Engineer: A lysine sits midway along a helix at our site, with a glutamate one turn before it and a methionine one turn after. The target is an Rrf2 family transcriptional regulator from Spirochaetes bacterium RBG_16_67_19.

Its sequence is: MQFSVSIEYAIHGMIYLARAAGEKAVLLADIAAAIKVPKEYMRKIFQMLTRSGLITGRRGAGGGYRLARPAGELTLRQVVEAVEGSLPLYGCLHMRRHCELSLSCPVQKAFDAARQKMAEALQGTTIADLTREIAENRREHSWLKVTA

The starting minibinder, 94 residues long, is: GKLLEILINILVPGPGLGGEPEYVAKTSSSEVRRVVKKQLEKEAKRVSRKELEELLEFAEEAIEDIEAEGPDEENEAALKVYEAAVEVLKEILA

This is the structural model for those sequences.
């Protein structure tokens, strides 16, 4: 199972905003430059995060973004779901069309249980947790340096 | 998706169409529209109507975002590309 690179950019973008919390709204261009991603890719991701209520854009001169809630209230599960819509799901496409066990396939049930455990793990990790752990581990990551 | 990458590649520096935001910002809107139309019509045959509608919604919101951010060469270039994309997508979806 592999998540898209868009999730990587979304998580790093939100960590950048978390480090800037308590300051003015952060310009999309600054985030994109810090993460080294084309600004218009970040624009798409940030539209998705805004639609999901994880970040807010500011109206007025300059624009900008900030977290919609404290970083400790924003989870990895929420970010993944905002970008992917749902966590990856095993689907029995061929057998489903010919299978009489449509409600309770044992294979589907096993994968649904695994998916739920993954969702619980991602729910247990917040943007604040990630931001703190990165700061504690190293200070040499250039994309983590936010000029206040 | 792939349609968004095509639009972004017009803006991103490097080999390919457009290449630099400064160049796109100084190019006429009709010329930008012709490039965008060529790329989108080529790829539109390979994607669903829903994907085209999603790209249209993205482009329309991007225009609003860019206008709120204010002018610079990157935003002027992006605005031209997205405005052209909206016009072309409305024609394709009509």
């Amino acid at each position: 199972m592999q998540f898209s690179v868009s999730i990587e950019y979304a998580i790093h973008g939100m960590i950048y905003l978390a480090r800037a919390a308590g300051e003015k709204a952060v310009l999309l261009a600054d985030i994109a430059a810090a993460i080294k991603v084309p600004k218009e890719y970040m624009r798409k991701i940030f539209q998705m995060l805004t639609r999901s209520g994880l970040i807010t854009g500011r109206r007025g001169a300059g624009g900008g973004y900030r977290l919609a809630r404290p970083a400790g209230e924003l989870t990895l599960r929420q970010v993944v779901e905002a970008v992917e819509g749902s966590l990856p799901l095993y689907g029995c496409l061929h057998m489903r069309r010919h299978c009489e066990l449509s409600l309770s396939c044992p294979v589907q049930k096993a994968f649904d249980a695994a998916r739920q455990k993954m969702a619980e793990a991602l729910q247990g990790t917040t943007i604040a947790d990630l931001t703190r752990e990165i700061a504690e581990n190293r200070r040499e990551h250039s994309w983590l340096k936010v000029t206040a | 998706g792939k349609l968004l990458e095509i639009l972004i590649n017009i803006l991103v520096p490097g080999p390919g169409l457009g290449g630099e935001p400064e160049y796109v910002a100084k190019t006429s809107s009709s010329e930008v529209r012709r490039v965008v139309k060529k790329q989108l019509e080529k790829e539109a045959k390979r994607v669903s109507r829903k994907e085209l509608e999603e790209l249209l919604e993205f482009a329309e919101e991007a225009i609003e975002d860019i206008e709120a951010e204010g002018p610079d060469e990157e935003n002027e270039a992006a605005l031209k590309v997205y405005e052209a994309a909206v016009e072309v997508l409305k024609e394709i979806l009509a």

Analyst: That lysine is Lys44, and the binder's helices 1 and 4 both rest against it. Every structure and binding outcome we discuss comes from computational prediction, not measurement.

Engineer: Does Glu5Asp + Glu61Leu + Ala62Lys compromise binding relative to the starting binder?

Analyst: Yes, it is predicted to compromise it severely. Leucine cannot keep the salt bridge from binder Glu61 to target Arg51, and the new lysine may be repelled by target Arg43. No reliable pose emerges, so both explanations are inferences.

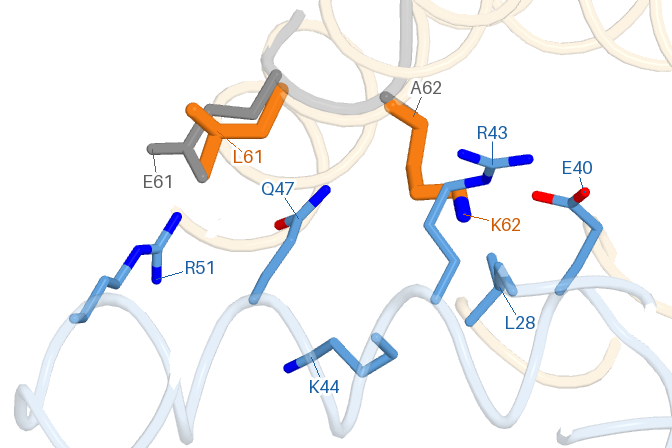
Ala62Lys and Glu61Leu are overlaid on the earlier pose near target Arg43, Gln47 and Arg51, with old side chains gray, new ones orange and target residues blue. These views use one predicted model apiece and draw its polar contacts as dashes; a bond that most other predictions lack is treated as absent in the text.

Engineer: True or false: Ile8Ala + Phe58Gln + Ala62Asn strengthens binding.

Analyst: False; predicted binding gets much weaker, with no dependable placement. Binder Ile8 ordinarily lies against target Glu40 and Tyr41, and binder Phe58 against target Arg43, Lys44 and Gln47. Together the changes probably remove too much nonpolar surface.

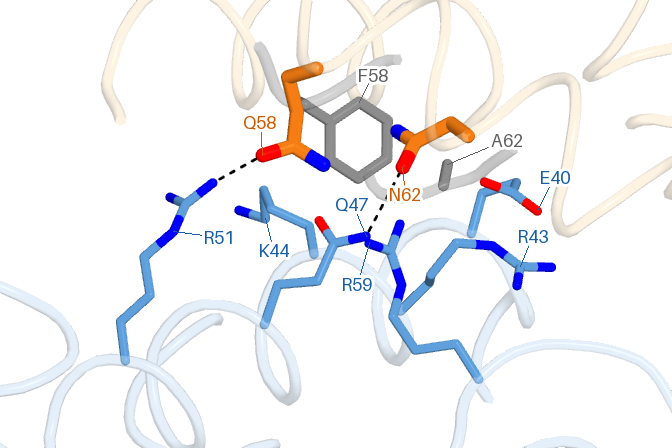
Phe58Gln and Ala62Asn are shown with target Arg43, Lys44 and Gln47.

Engineer: Tell me if Tyr82Asp compromises binding.

Analyst: It doesn't; predicted binding strengthens greatly, making this the current lead. On helix 5, the tyrosine's hydrogen bond to target Glu40 gives way to a salt bridge with target Lys44, which apparently outweighs having an acid near Glu40. The pose also shifts: binder Gly1 forms a backbone hydrogen bond with target Val83, and binder Leu4 reaches target Ile45 and Met48. Some packing goes, including binder Ile66 against target Arg43.

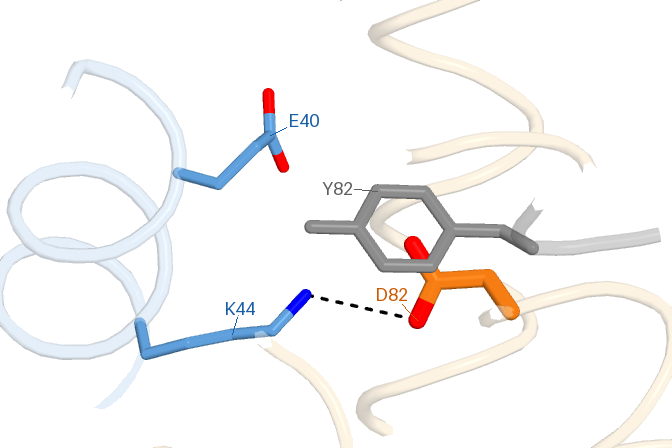
Tyr82Asp is shown with target Glu40 and Lys44.

Engineer: Would Leu4Asp + Asn75Tyr bind less well than the current lead?

Analyst: Yes, far less well in the prediction. Binder Leu4 nestles among target Lys44, Ile45, Met48 and Val83. Aspartate finds a hydrogen bond to target Ser4, but brings charge into a greasy patch near target Glu84. The binder's Asn75 hydrogen bond to target Lys39 also disappears, so either change could be responsible.

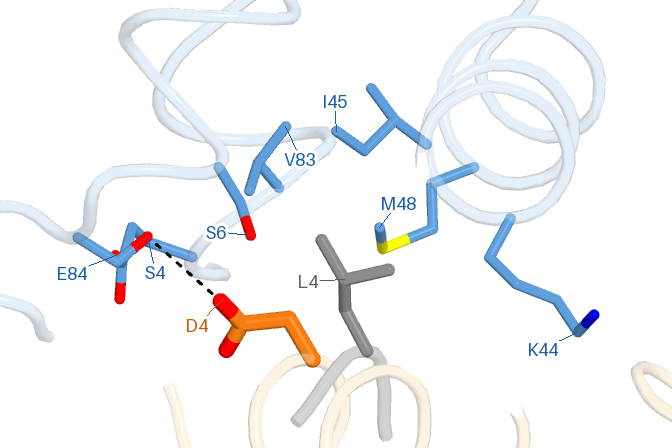
Leu4Asp is shown with target Ser4, Met48, Val83 and Glu84.

Engineer: Does Glu61Asp + Asp82Arg compromise binding?

Analyst: Yes, modelled binding falls sharply, and the pose is uncertain. Arginine puts a positive charge where the binder paired with target Lys44, while the shorter acid at binder position 61 may struggle to reach target Gln47 and Arg51.

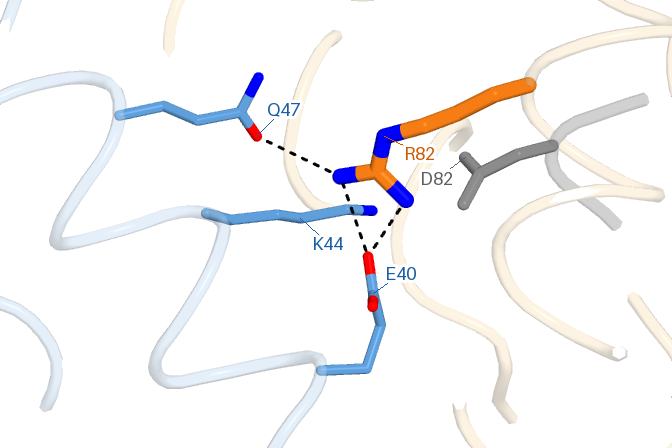
Asp82Arg is shown with target Glu40, Lys44 and Gln47.

Engineer: True or false: Ile8His + Asp65Asn + Ala78Met strengthens binding.

Analyst: False; expected binding is far weaker, with no settled arrangement. Histidine makes the contact with target Tyr41 more polar, asparagine removes the charge that pairs with target Arg59, and methionine may crowd target Glu40. Their effects cannot be separated here.

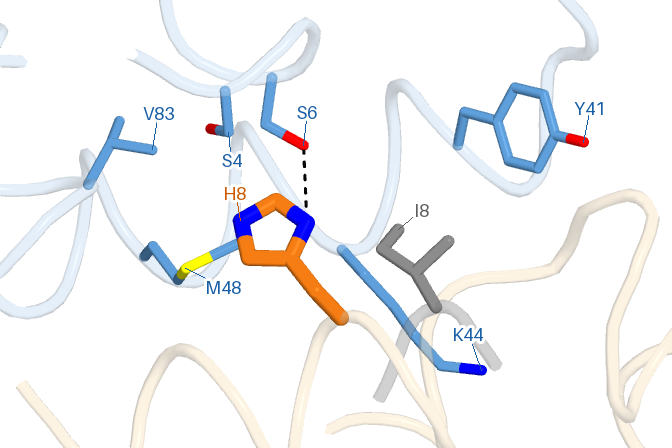
Ile8His is shown with target Tyr41 and Lys44.

Engineer: Tell me if Leu11Met + Glu69Gln + Ala78Glu compromises binding.

Analyst: Yes, predicted binding suffers badly. Binder Glu78 gains salt bridges to target Arg43 and Lys44, but presses against the like-charged target Glu40. Binder position 69 loses its bridges to target Lys39 and Arg43, while position 11 still only grazes the target. The new pairings seemingly cannot cover the costs.

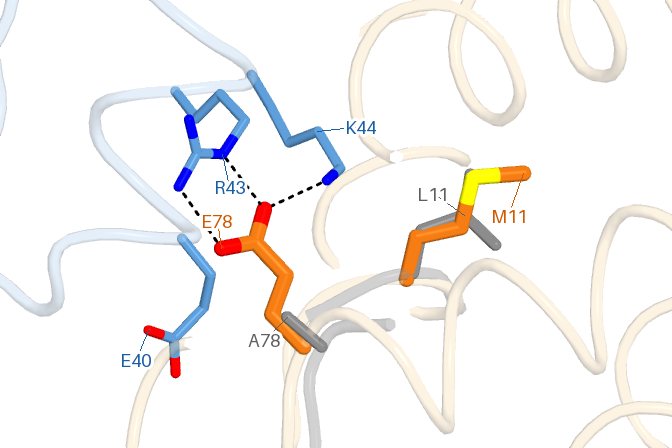
Ala78Glu and Leu11Met are shown with target Glu40, Arg43 and Lys44.

Engineer: Would Glu69Gln alone bind less well than the current lead?

Analyst: Yes, it is predicted to bind less well. Glutamine is about the same size but neutral, and the salt bridges to target Lys39 and Arg43 fade to glancing contact. That suggests the charge itself matters at this spot on helix 4.

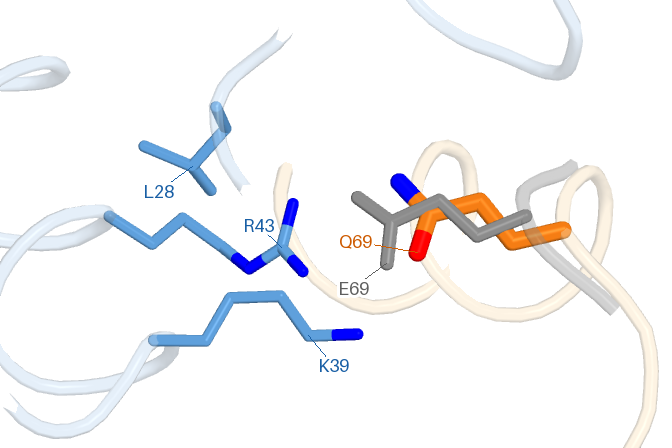
Glu69Gln is shown with target Leu28, Lys39 and Arg43.

Engineer: Does Leu11Arg compromise binding?

Analyst: Yes, computed binding weakens. This loop leucine only brushes target Lys44, and arginine finds no lasting partner. The harm may be indirect, since neighboring binder Val12 lets go of target Glu40 and Tyr41, and binder Pro13 also leaves Glu40.

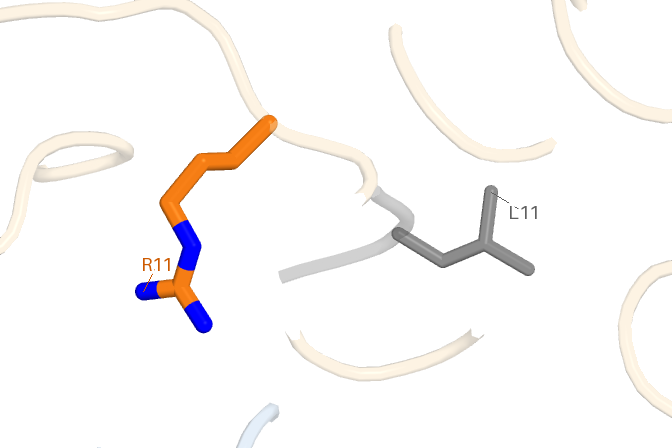
Leu11Arg is shown with the old binder overlaid on the new pose and no target residue near enough to draw.

Engineer: True or false: Leu11Met + Phe58Leu strengthens binding.

Analyst: True, predicted binding improves, and both changes join Tyr82Asp in the current lead. Binder Leu58 keeps the ring's contacts with target Gln47, Met48 and Arg51, while binder Met11 stays peripheral. Elsewhere, binder Leu3, Glu64 and Ile66 settle against target Met48, Arg59 and Arg43, respectively. The smaller leucine may allow closer seating, though neither change is tested alone.

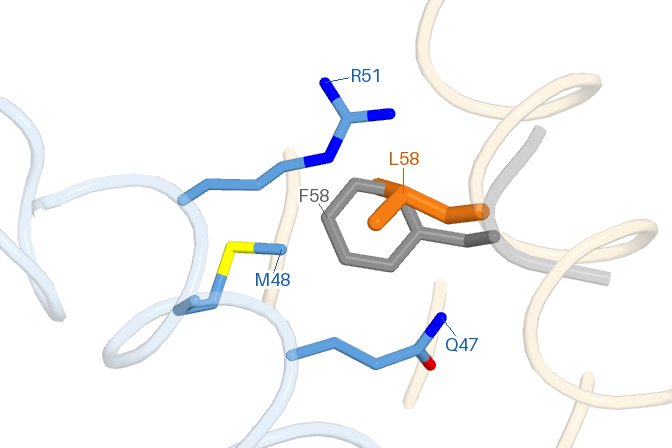
Phe58Leu is shown with target Gln47, Met48 and Arg51.

Engineer: Tell me if Leu58Ala + Ile66Tyr + Ala68Ser compromises binding.

Analyst: Yes, heavily, according to the prediction, which offers no trustworthy pose. All three lie on helix 4. Alanine is probably too short to fill the space beside target Gln47, Met48 and Arg51, and tyrosine may be too bulky against target Arg43.

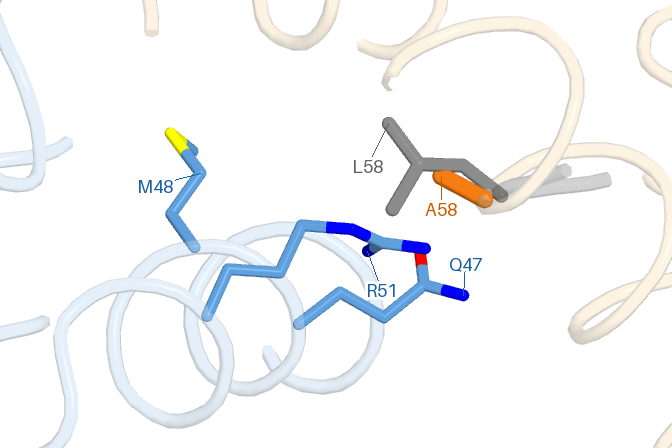
Leu58Ala is shown with target Gln47, Met48 and Arg51.

Engineer: Would Asn9Tyr + Ala68Trp bind less well than the current lead?

Analyst: Yes, it is expected to bind far less well. Binder position 9 has no stable contact before or after. Binder Ala68 skims target Arg59 and Gly60, but tryptophan engages neither here, and binder Glu64 stops packing against Arg59. These small differences don't explain so large a drop.

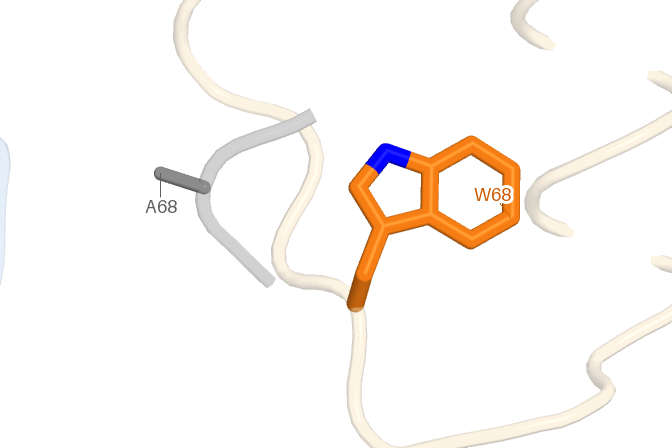
Ala68Trp is shown with the old binder overlaid on the new pose and no target residue within drawing range.

Engineer: Does Leu3His + Glu57Pro + Ala78Ser compromise binding?

Analyst: Yes, modelled binding is much poorer. Histidine largely gives up the leucine's contact with target Met48. Proline removes a salt bridge to target Arg51 and may distort helix 4, since it cannot donate a backbone hydrogen bond. Serine rests against target Glu40, as alanine does.

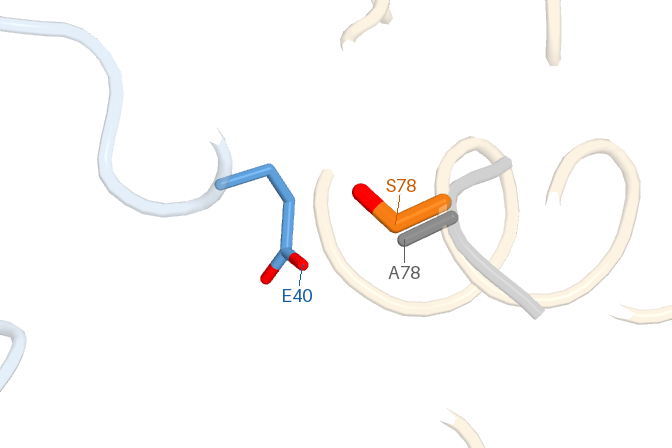
Ala78Ser is shown with target Glu40.

Engineer: True or false: Val12Ile + Lys50Arg + Ala68Trp strengthens binding.

Analyst: True, computed binding improves, and all three enter the current lead. Binder Trp68 now lies across target Arg59, Gly60 and Gly63, where glycines leave room for a flat ring. Binder Ile12 keeps valine's contacts with target Glu40, Tyr41 and Lys44, and binder Arg50 has no regular partner. The tryptophan plausibly helps, but its poor showing alongside Asn9Tyr suggests that its fit depends on the accompanying changes.

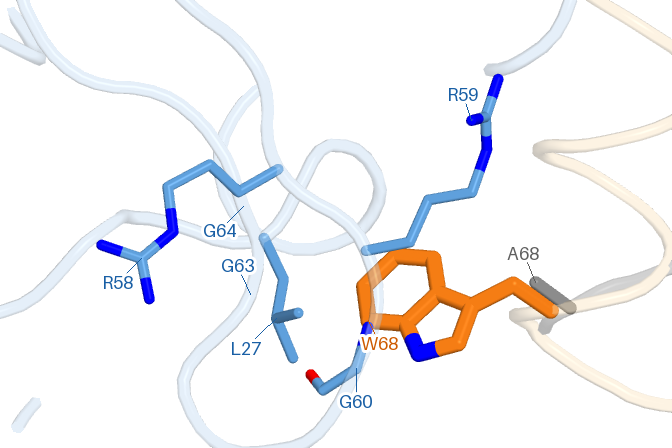
Ala68Trp is shown with target Arg59, Gly60 and Gly63.

Engineer: Tell me if Ala78Arg compromises binding.

Analyst: Yes, predicted binding drops steeply, leaving no clear pose. The alanine on helix 5 sits directly against target Glu40. An opposite charge looks attractive there, but arginine probably lacks room and may be repelled by target Lys39 and Arg43.

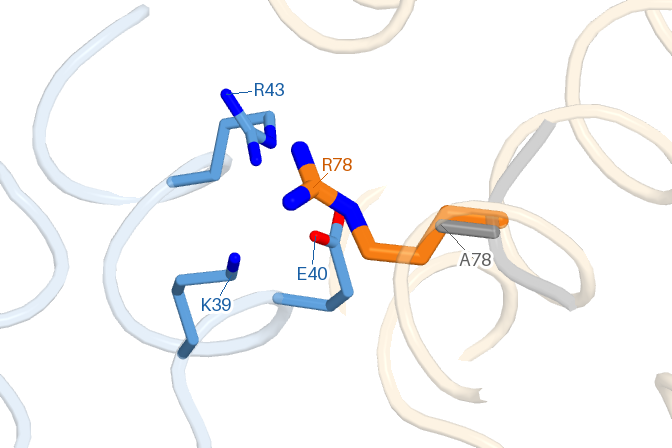
Ala78Arg is overlaid on the earlier pose beside target Lys39, Glu40 and Arg43.

Engineer: Would Leu7Phe bind less well than the current lead?

Analyst: Yes, far less well as modelled. The leucine on helix 1 touches target Lys44 and Met48, whereas the ring trades Met48 for target Gln47. Binder Ile12 also loses target Lys44, and binder Trp68 loses target Gly63, so the extra bulk may disturb the wider fit.

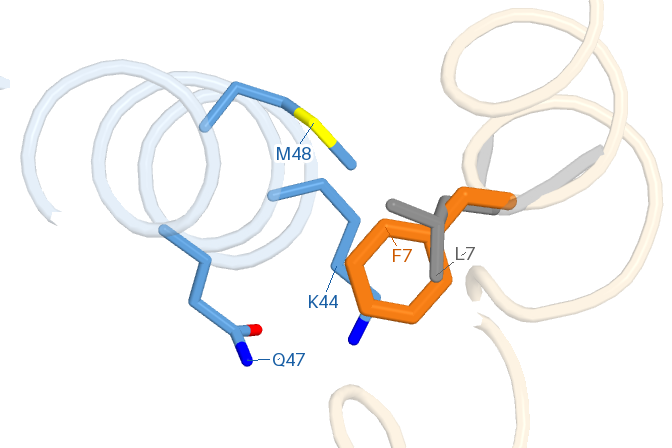
Leu7Phe is shown with target Lys44, Gln47 and Met48.

Engineer: Does Ile8Tyr compromise binding?

Analyst: Yes, the predicted loss is large. Either side chain meets target Tyr41, but with tyrosine, binder Ile66 leaves target Arg43 and binder Trp68 leaves target Gly63. Binder Asp72 and Glu74 gain polar contacts with target Lys39. Perhaps the ring tips the binder away from its helix 4 packing.

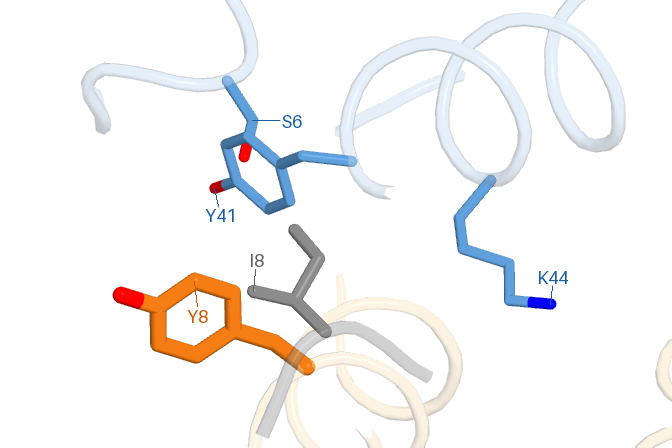
Ile8Tyr is shown with target Ser6, Tyr41 and Lys44.

Engineer: True or false: Ala62Thr + Trp68Asn strengthens binding.

Analyst: False; expected binding gets weaker. Threonine touches target Arg43 and adds hydrogen bonds to target Lys44 and Gln47, but asparagine hardly reaches the loop that tryptophan covers. Binder Leu4 and Ile66 also slip off target Val83 and Arg43, respectively. The lost packing seems to outweigh the new bonds.

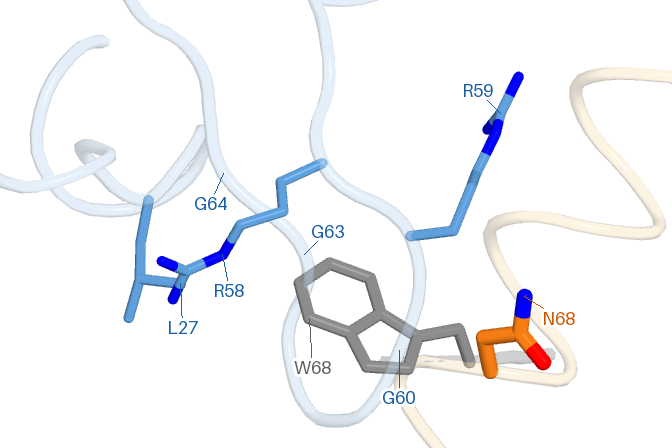
Trp68Asn is shown with target Arg59, Gly60 and Gly63.

Engineer: Which design comes out best overall?

Analyst: The one carrying Leu11Met + Val12Ile + Lys50Arg + Phe58Leu + Ala68Trp + Tyr82Asp. It is predicted to bind far better than the start, with a confidently modelled interface.

Its sequence is: GKLLEILINIMIPGPGLGGEPEYVAKTSSSEVRRVVKKQLEKEAKRVSRRELEELLELAEEAIEDIEWEGPDEENEAALKVDEAAVEVLKEILA

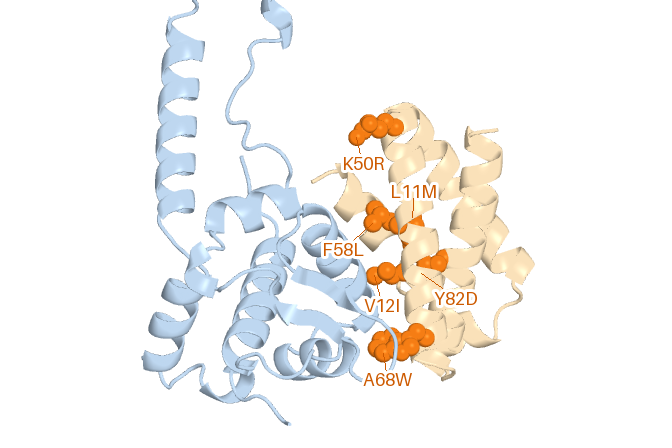
The final complex shows the target in pale blue and the binder in pale orange, with side chains that differ from the start as orange spheres.

Engineer: What does this target want from a binder?

Analyst: The predictions favor acids facing its basic residues. Single changes support binder Asp82 opposite target Lys44, and binder Glu69 opposite target Lys39 and Arg43. Binder Glu57 and Glu61 extend that pattern to target Arg51, as binder Glu64 and Asp65 do to target Arg59.

They also favor medium-sized aliphatic side chains: binder leucines 3, 4, 7 and 58 around target Met48, isoleucines 8 and 12 against target Tyr41, and isoleucine 66 against target Arg43. Tryptophan at binder position 68 appears useful when it can lie on the target's glycine-rich loop, and position 78 fares best as alanine.

They argue against the aromatic replacements at binder positions 7 and 8, arginine at 11 or 78, and neutralizing position 69. Less certainly, since those changes come in combinations, they disfavor polar residues in the leucine cluster, a positive charge at binder position 82 and proline in helix 4. A new salt bridge or hydrogen bond is worth weighing against whatever packing it displaces.